Mutations in a minibinder designed against ribosome-binding factor A

The target is bacterial ribosome-binding factor A: MRQRQERLSALIREEISEILLRRVKDPRISSFLVITEVKMSKDLRYAHIYVSVYGSEEEKKQTMQGLESAKGFIRSELGKDLRIRFVPEIFFELDDSLEKGDRILRKLKELGLEDEQDSE

The starting binder is: SKEEIKEEIRETIEKLEPRLKEVYRLKERMIALNGSLSPEQRRKIKEAIDLIKERIRQLREALAAL

Predicted starting complex, target first:
Amino acid sequence: MRQRQERLSALIREEISEILLRRVKDPRISSFLVITEVKMSKDLRYAHIYVSVYGSEEEKKQTMQGLESAKGFIRSELGKDLRIRFVPEIFFELDDSLEKGDRILRKLKELGLEDEQDSE
Amino acid sequence: SKEEIKEEIRETIEKLEPRLKEVYRLKERMIALNGSLSPEQRRKIKEAIDLIKERIRQLREALAAL
């Protein structure tokens, strides 16, 4: 079961990446979008697609709006390409790992928690 | 707590490493589609790669300093 989820997740990542680059023409969707992770539910009915967008907060917002608008089309194309009977419902989530990293680094500076290495 | 911050750093690095790989895959897909990268595409891909690499480096340094 776990290996099947991982295999399907990898196939979905590859296929949606191609669909977004080649078949979706919504100008709100950044061409510099990558899919960083696909999390499948245990029953394989739901797929959470984590996306990373290089750009401003407005560009991220526009991309997520465009993805939501194109969601039905993307799901339909996914079903055609993978030739699976039960296509998972897809949900797009923003990957904020760069921003989280920046927040962690700022938090450490504010709190003075960084080791100064003044021990002998 | 210090241990909670360390774990948060580790988790963030683990998310950033595959993100870097996926930017290189995007570059390959763009070349396959268009034959080459435009100057603008090349610049933006390089900027994305450099930003992710620098963030990983900074987080690793912070983790080692804690």
């Amino acid at each position: 079961m776990r290996q099947r989820q991982e295999r399907l997740s990898a196939l979905i990542r590859e296929e949606i990446s191609e669909i977004l680059l080649r078949r979706v023409k919504d100008p709100r969707i950044s061409s510099f979008l990558v899919i960083t992770e696909v999390k499948m539910s245990k029953d394989l009915r739901y797929a959470h697609i984590y996306v990373s967008v290089y750009g401003s907060e407005e560009e991220k917002k526009q991309t997520m709006q465009g993805l939501e608008s194109a969601k039905g089309f993307i799901r339909s194309e996914l079903g055609k390409d993978l030739r699976i009977r039960f296509v998972p419902e897809i949900f797009f989530e923003l990957d904020d790992s760069l921003e989280k990293g920046d927040r962690i680094l700022r938090k450490l500076k504010e709190l003075g928690l960084e080791d100064e290495q003044d021990s002998e | 707590s210090k241990e909670e911050i360390k774990e948060e750093i580790r988790e963030t690095i683990e998310k950033l490493e595959p993100r870097l790989k996926e930017v290189y895959r995007l570059k390959e897909r763009m070349i396959a589609l268009n034959g080459s990268l435009s100057p603008e595409q090349r610049r933006k891909i390089k900027e994305a790669i450099d930003l992710i690499k620098e963030r990983i480096r900074q987080l690793r340094e912070a983790l080692a300093a804690l």

All structures and effects on binding described here are computed estimates that have not been tested by experiment.

With Leu16Asp + Arg29Phe in its first helix, the binder is predicted to fall far short of the starting sequence, which remains the working design. Leu16 rests against target Ser97 and Leu98, which aspartate scarcely reaches. Phe29 meets target Leu21 but gives up the arginine's salt bridges to Glu14 and Glu18. Both the charge beside a hydrophobic residue and the lost ion pairs plausibly contribute.

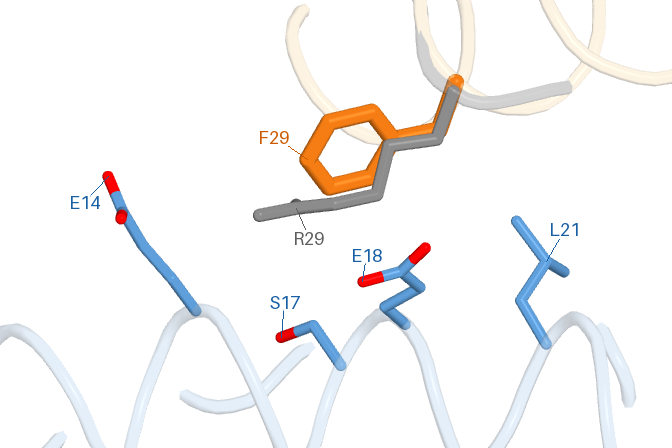
Arg29Phe, with the old side chain gray, the new one orange, and target Glu14, Ser17, Glu18 and Leu21 blue. Throughout, dashed lines are the polar contacts of just the one model drawn; some don't hold up in repeat predictions, and the text doesn't count them.

Against the target, Arg55Tyr + Ala62Met in the second helix makes for a worse predicted binder. Tyr55 trades a hydrogen bond to the backbone of target Leu98 for one to Asp102, while Met62 reaches target Leu105 and Leu108. Binder Leu51 and Ile52, however, lose contact with Leu98, which may outweigh the added packing.

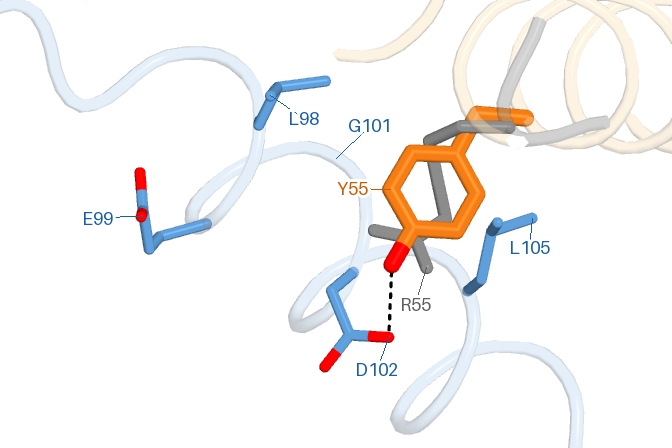
Arg55Tyr beside target Leu98, Asp102 and Leu105.

In the Arg25Lys + Leu33Lys mutant, interaction with the target is expected to be essentially unaffected, and the working design stands. In the first helix, Lys25 preserves the salt bridge to target Glu14 but lies near the positive Arg13. Lys33 still lies along target Leu21 and Arg22 and adds a hydrogen bond to the Leu21 backbone, so its aliphatic stem apparently substitutes for leucine.

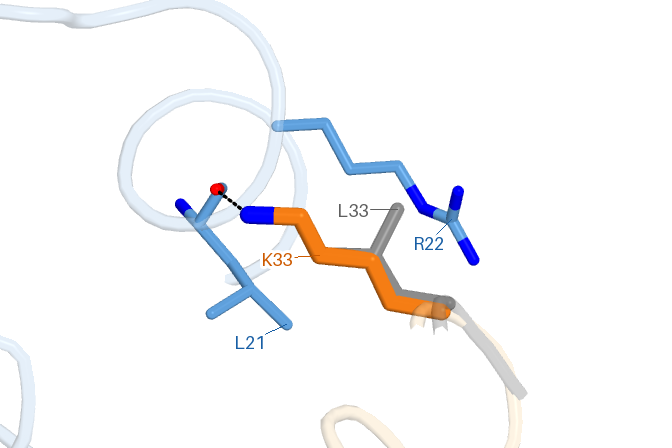
Leu33Lys beside target Leu21 and Arg22.

The Leu26Pro + Leu66Ile mutant loses predicted affinity. Binder Leu26 spans target Phe32 and Val34, whereas proline retains only Val34 and, lacking an amide hydrogen, may strain the first helix. At the binder's C-terminus, Ile66 keeps target Leu113 but loses Leu108.

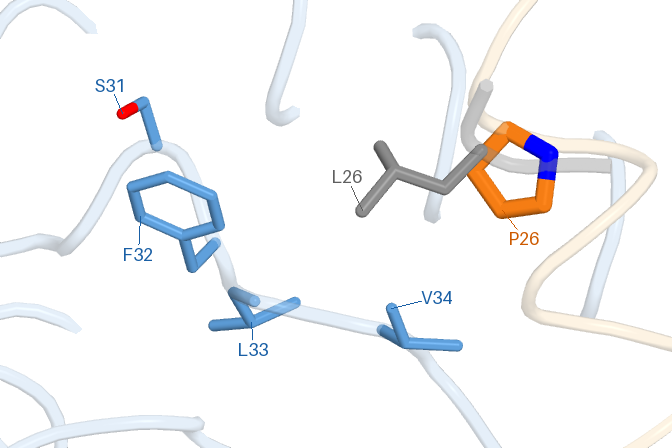
Leu26Pro with target residues Ser31 to Val34.

Judged against the working design, Val23Met + Glu40Tyr confers improved binding in the model, and both mutations are carried forward. Met23, in the first helix, settles against target Val34, which valine only grazes. In the second helix, Tyr40 meets target Phe32, where glutamate has no stable partner. Either addition of nonpolar contact could account for the gain.

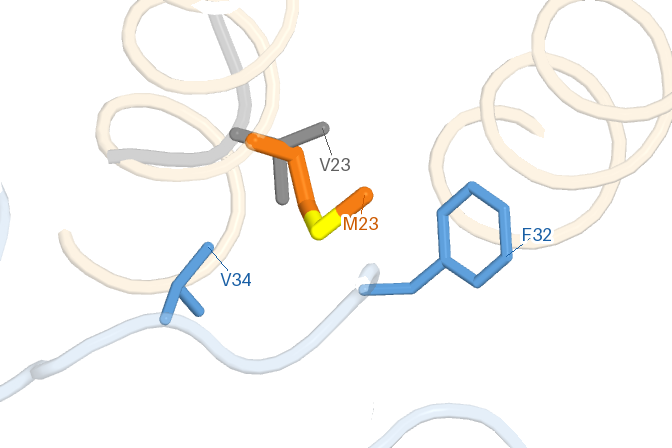
Val23Met near target Phe32 and Val34.

Under Glu22Lys + Leu59Asp, predicted binding is far worse. The mutant cannot be placed reliably on the target, so only the old contacts offer an explanation. Glu22, in the first helix, pairs with target Arg13, and Leu59, in the second, covers target Gly101, Ile104 and Leu105. Reversing the former charge could cause repulsion, and burying aspartate in the latter patch would probably carry a desolvation cost.

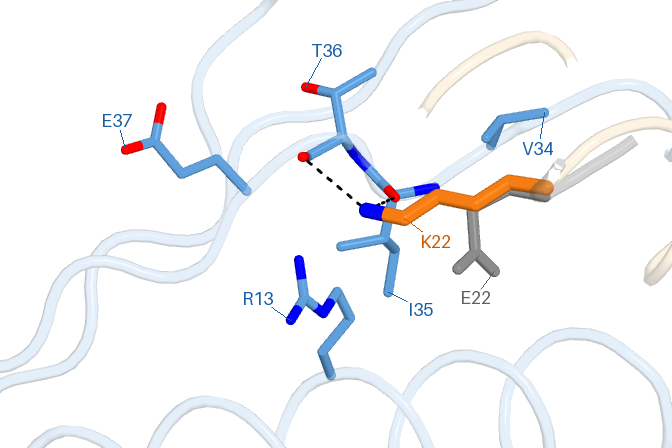
Glu22Lys with target Arg13 and Val34 to Glu37.

With Arg29Met + Met30Gly in place, the binder is computed to underperform the working design by a wide margin. Neither new residue holds a lasting contact, so the salt bridges to target Glu14 and Glu18 disappear along with Met30's packing against target Ser31 and Phe32. Binder Leu33 also leaves target Leu21 and Arg22, suggesting that this end of the first helix loosens, perhaps aided by glycine's flexibility.

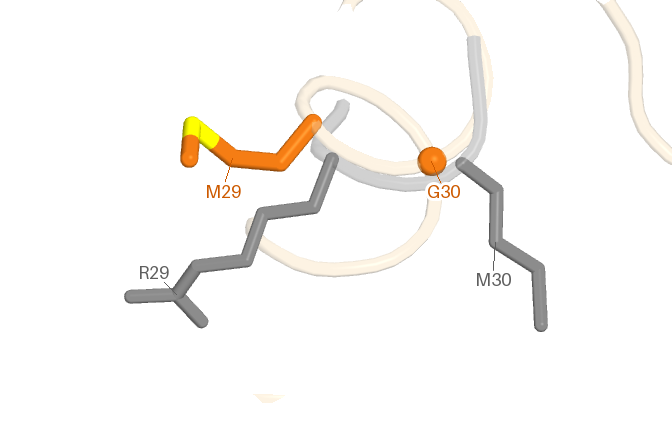
Arg29Met + Met30Gly, with the old binder superimposed on the new pose.

Arg55Trp + Leu59His makes for a poorer binder in the model. Trp55 covers the same target residues as arginine but drops the hydrogen bond to the Leu98 backbone. His59 bonds to the backbone of target Gly101 while losing Ile104. Rigid rings may fit this target helix less well than the side chains they replace.

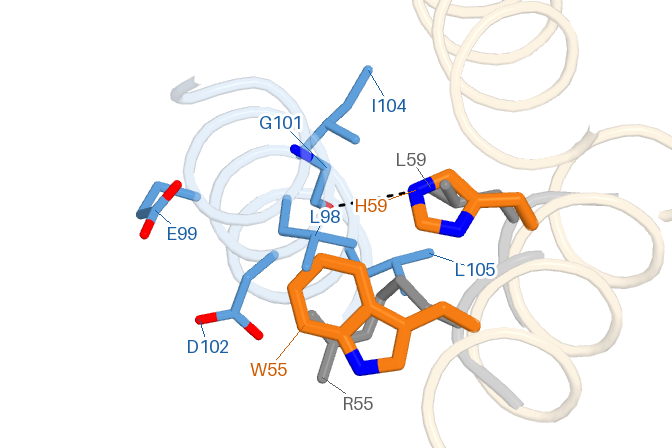
Arg55Trp + Leu59His against target Leu98, Gly101, Asp102, Ile104 and Leu105.

Under Lys15His + Glu22Met, the interaction is expected to change little, and neither mutation is kept. His15, in the first helix, only brushes target Ser97, against which lysine rests. Met22 gives up the salt bridge to target Arg13 but lies against both Arg13 and Val34, so packing may be able to replace that ion pair.

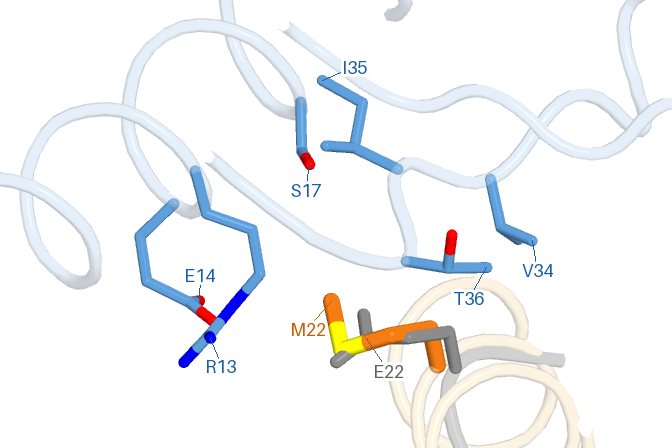
Glu22Met near target Arg13, Glu14 and Val34.

The Leu16Val + Leu51Arg mutant roughly keeps its predicted affinity and is not adopted. Val16 maintains contact with target Ser97 and Leu98, unlike the earlier aspartate, consistent with a preference for a nonpolar side chain. Arg51, in the second helix, leaves Leu98 and merely skims target Tyr54, at no evident net cost.

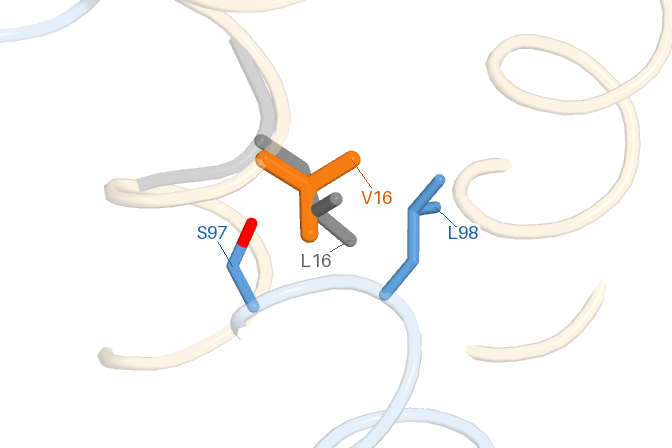
Leu16Val beside target Ser97 and Leu98.

Judged against the working design, Glu22Trp + Arg25Asn confers no appreciable change in computed binding and is set aside. Trp22 leans on target Arg13 and Val34, while Asn25 has no persistent partner. The salt bridges from these positions to target Arg13 and Glu14 therefore appear dispensable, although the tryptophan may be compensating.

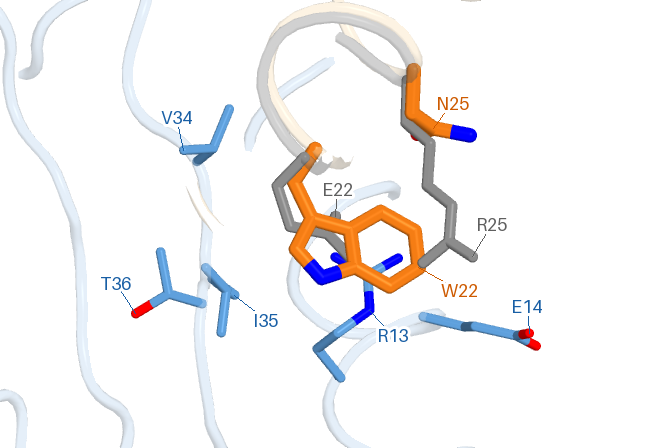
Glu22Trp + Arg25Asn near target Arg13, Glu14 and Val34.

Under Tyr40Ile + Ala48Phe, modelled binding is worse. Ile40 fails to keep the tyrosine's contact with target Phe32. Further along the second helix, Phe48 extends beyond target Tyr54 to Val53 and Leu98, but binder Lys44 loses Tyr54. The cause could be the missing aromatic contact, crowding at position 48, or both.

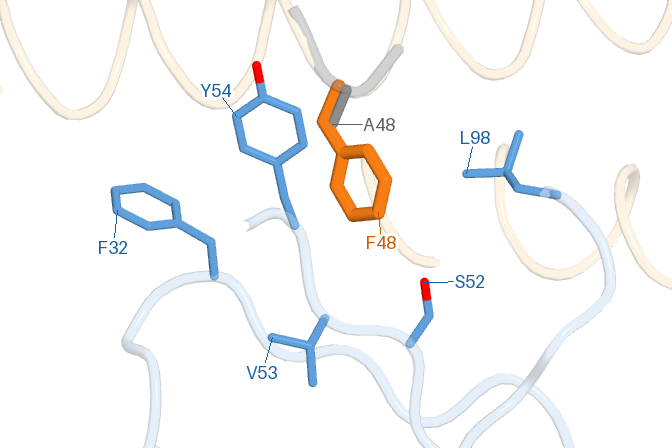
Ala48Phe among target Phe32, Val53, Tyr54 and Leu98.

With Glu8Tyr + Thr12Glu in its first helix, the binder is predicted to underperform the working design. Tyr8 retains target Ile104 but loses Lys100, while Glu12 engages both more closely than threonine does. Binder Leu59 loses Ile104, and binder Lys15 now sits near the like-charged Lys100. These mixed changes do not clearly explain the decline.

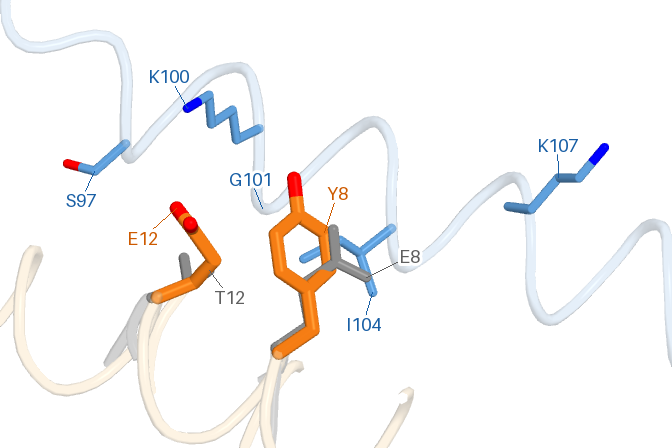
Glu8Tyr + Thr12Glu beside target Lys100, Gly101 and Ile104.

Against the target, Arg19Glu + Ile52Val makes for a better predicted binder, which becomes the working design. In the first helix, Arg19 forms hydrogen bonds to target Ser52 and Ser97 and a salt bridge to Asp95. Glu19 bonds to Ser52 and Tyr54 instead, while Val52 in the binder's second helix preserves contact with target Leu98. Binder Met23 and Met30 also gain contacts with target Tyr54 and Leu21, respectively. A better local fit may thus outweigh the unfavorable proximity of Glu19 to Asp95.

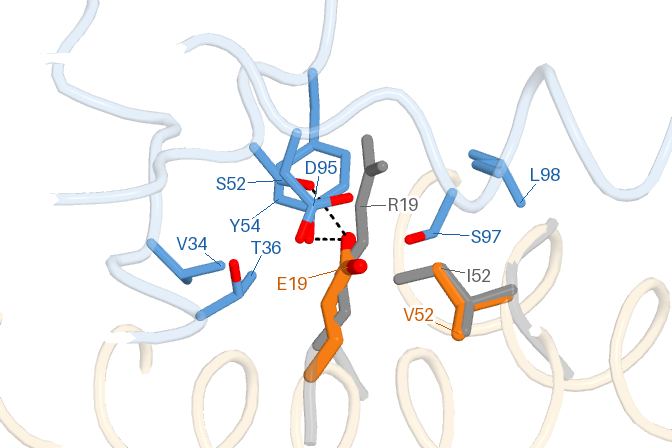
Arg19Glu + Ile52Val with target Ser52, Tyr54, Asp95, Ser97 and Leu98.

In the Glu22Gln + Leu33Lys mutant, the modelled interaction is about the same, leaving the working design unchanged. Gln22 lies against target Arg13 and Val34, shedding both the attraction to Arg13 and a repulsion from Glu14, effects that may cancel. Lys33 again adds a hydrogen bond to the backbone of target Leu21.

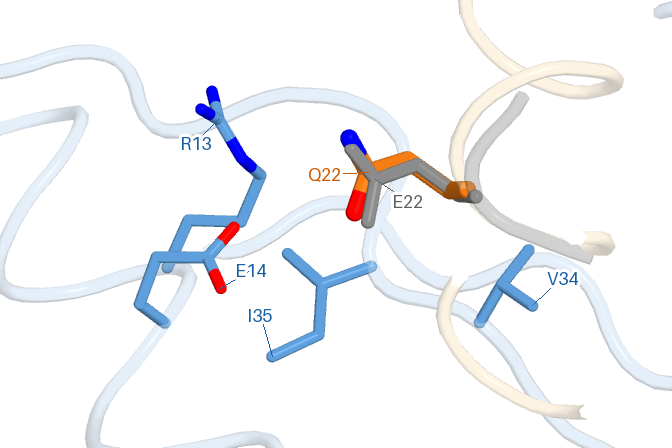
Glu22Gln beside target Arg13, Glu14 and Val34.

The Glu19His + Glu22Met mutant keeps approximately the same predicted affinity and is not carried forward. His19 preserves the hydrogen bonds to target Ser52 and Tyr54 and adds one to Asp95, while Met22 again rests on target Arg13 and Val34. Hydrogen bonding may matter more than negative charge at position 19.

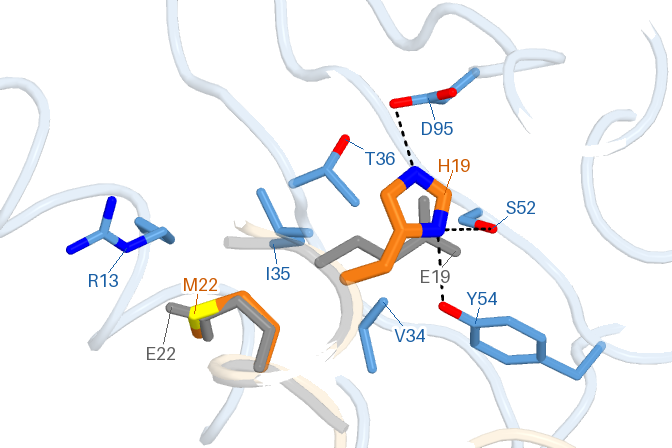
Glu19His + Glu22Met with target Arg13, Val34, Ser52, Tyr54 and Asp95.

Relative to the working design, Glu19Arg + Leu33Lys confers diminished binding in the model. Arg19 recovers its salt bridge to target Asp95 but lacks the hydrogen bond to Tyr54, and binder Met23 and Met30 lose target Tyr54 and Leu21. Lys33 makes the contacts it makes in the earlier neutral mutants, so arginine is the likelier cause, although it is not tested alone.

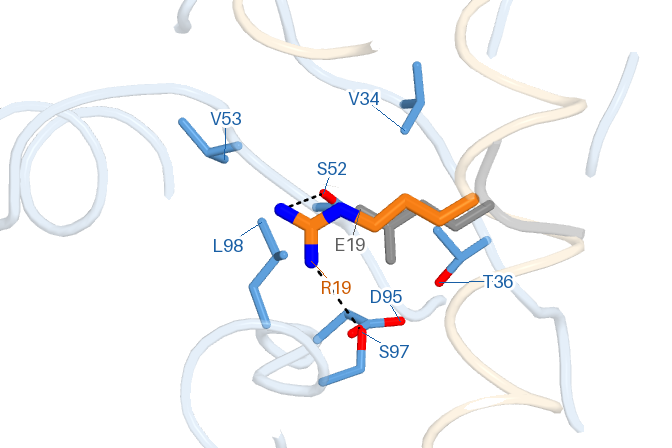
Glu19Arg near target Thr36, Ser52, Asp95 and Leu98.

Under Glu22Asn + Arg29Glu, binding is predicted to be worse. Asn22 exchanges the salt bridge to target Arg13 for a hydrogen bond to the Ile35 backbone. Glu29 touches target Leu21 but cannot pair with Glu14 and Glu18, and binder Leu26 and Ile45 lose target Phe32. Every mutant lacking Arg29 fares poorly, which suggests that this acidic patch favors a positive partner.

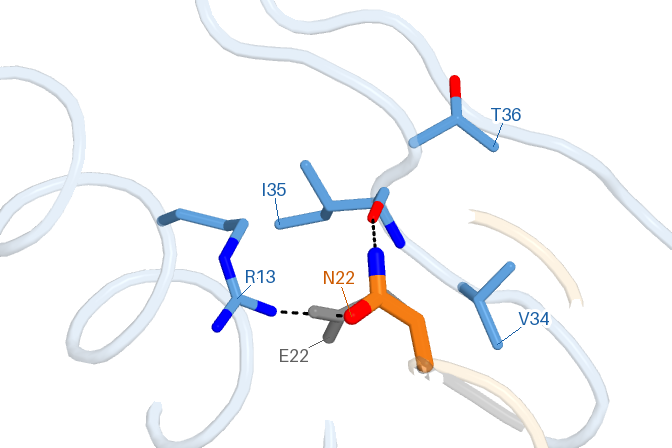
Glu22Asn beside target Arg13, Val34 and Ile35.

With Glu22Gln + Met23Val in place, the binder is predicted to outperform the working design, and both mutations are kept. Gln22 holds target Arg13 and Val34 without placing a negative charge near Glu14, and binder Arg25 no longer sits close to the like-charged Arg13. The restored Val23 contacts target Tyr54, as methionine does. Reduced repulsion may help, but Glu22Gln is neutral when paired with Leu33Lys, so the contacts do not settle the source of the gain.

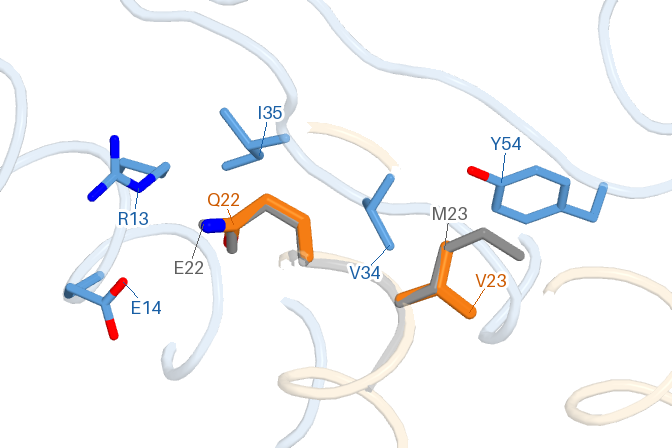
Glu22Gln + Met23Val with target Arg13, Glu14, Val34 and Tyr54.

This mutant is the best design overall. It differs from the start by Arg19Glu + Glu22Gln + Glu40Tyr + Ile52Val and is predicted to bind far better. Its sequence is: SKEEIKEEIRETIEKLEPELKQVYRLKERMIALNGSLSPYQRRKIKEAIDLVKERIRQLREALAAL

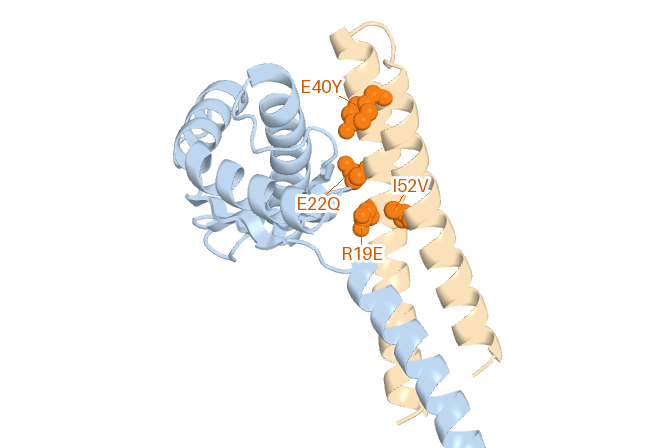
The final complex, with the target pale blue, the binder pale orange and the side chains that differ from the start as orange spheres.

The predictions favor a binder that covers two largely hydrophobic regions of the target. Around target Phe32 and Val34, binder Leu26, Met30 and Ile45 supply nonpolar packing, joined by an aromatic residue at position 40. Along the target helix from Leu98 to Leu108, aliphatic side chains suit binder positions 16, 52 and 59, and Arg55 adds a hydrogen bond to the backbone. Between these regions, the binder's small Val23 and Ala48 accommodate target Tyr54.

Among the polar contacts, the predictions favor arginine at binder position 29, facing target Glu14 and Glu18, and a residue at 19 that bonds to both target Ser52 and Tyr54, such as glutamate or histidine. Position 22 tolerates varied side chains that lie against target Arg13 and Val34, with glutamine in the best design, and positions 15, 25, 33 and 51 also appear permissive. Because the mutations come in pairs, individual liabilities are inferred. The changes best avoided are aspartate at 16 or 59, proline or glycine in the contacting stretch of the first helix, bulky rings at 48 or 55, lysine at 22, arginine at 19, and the loss of Arg29.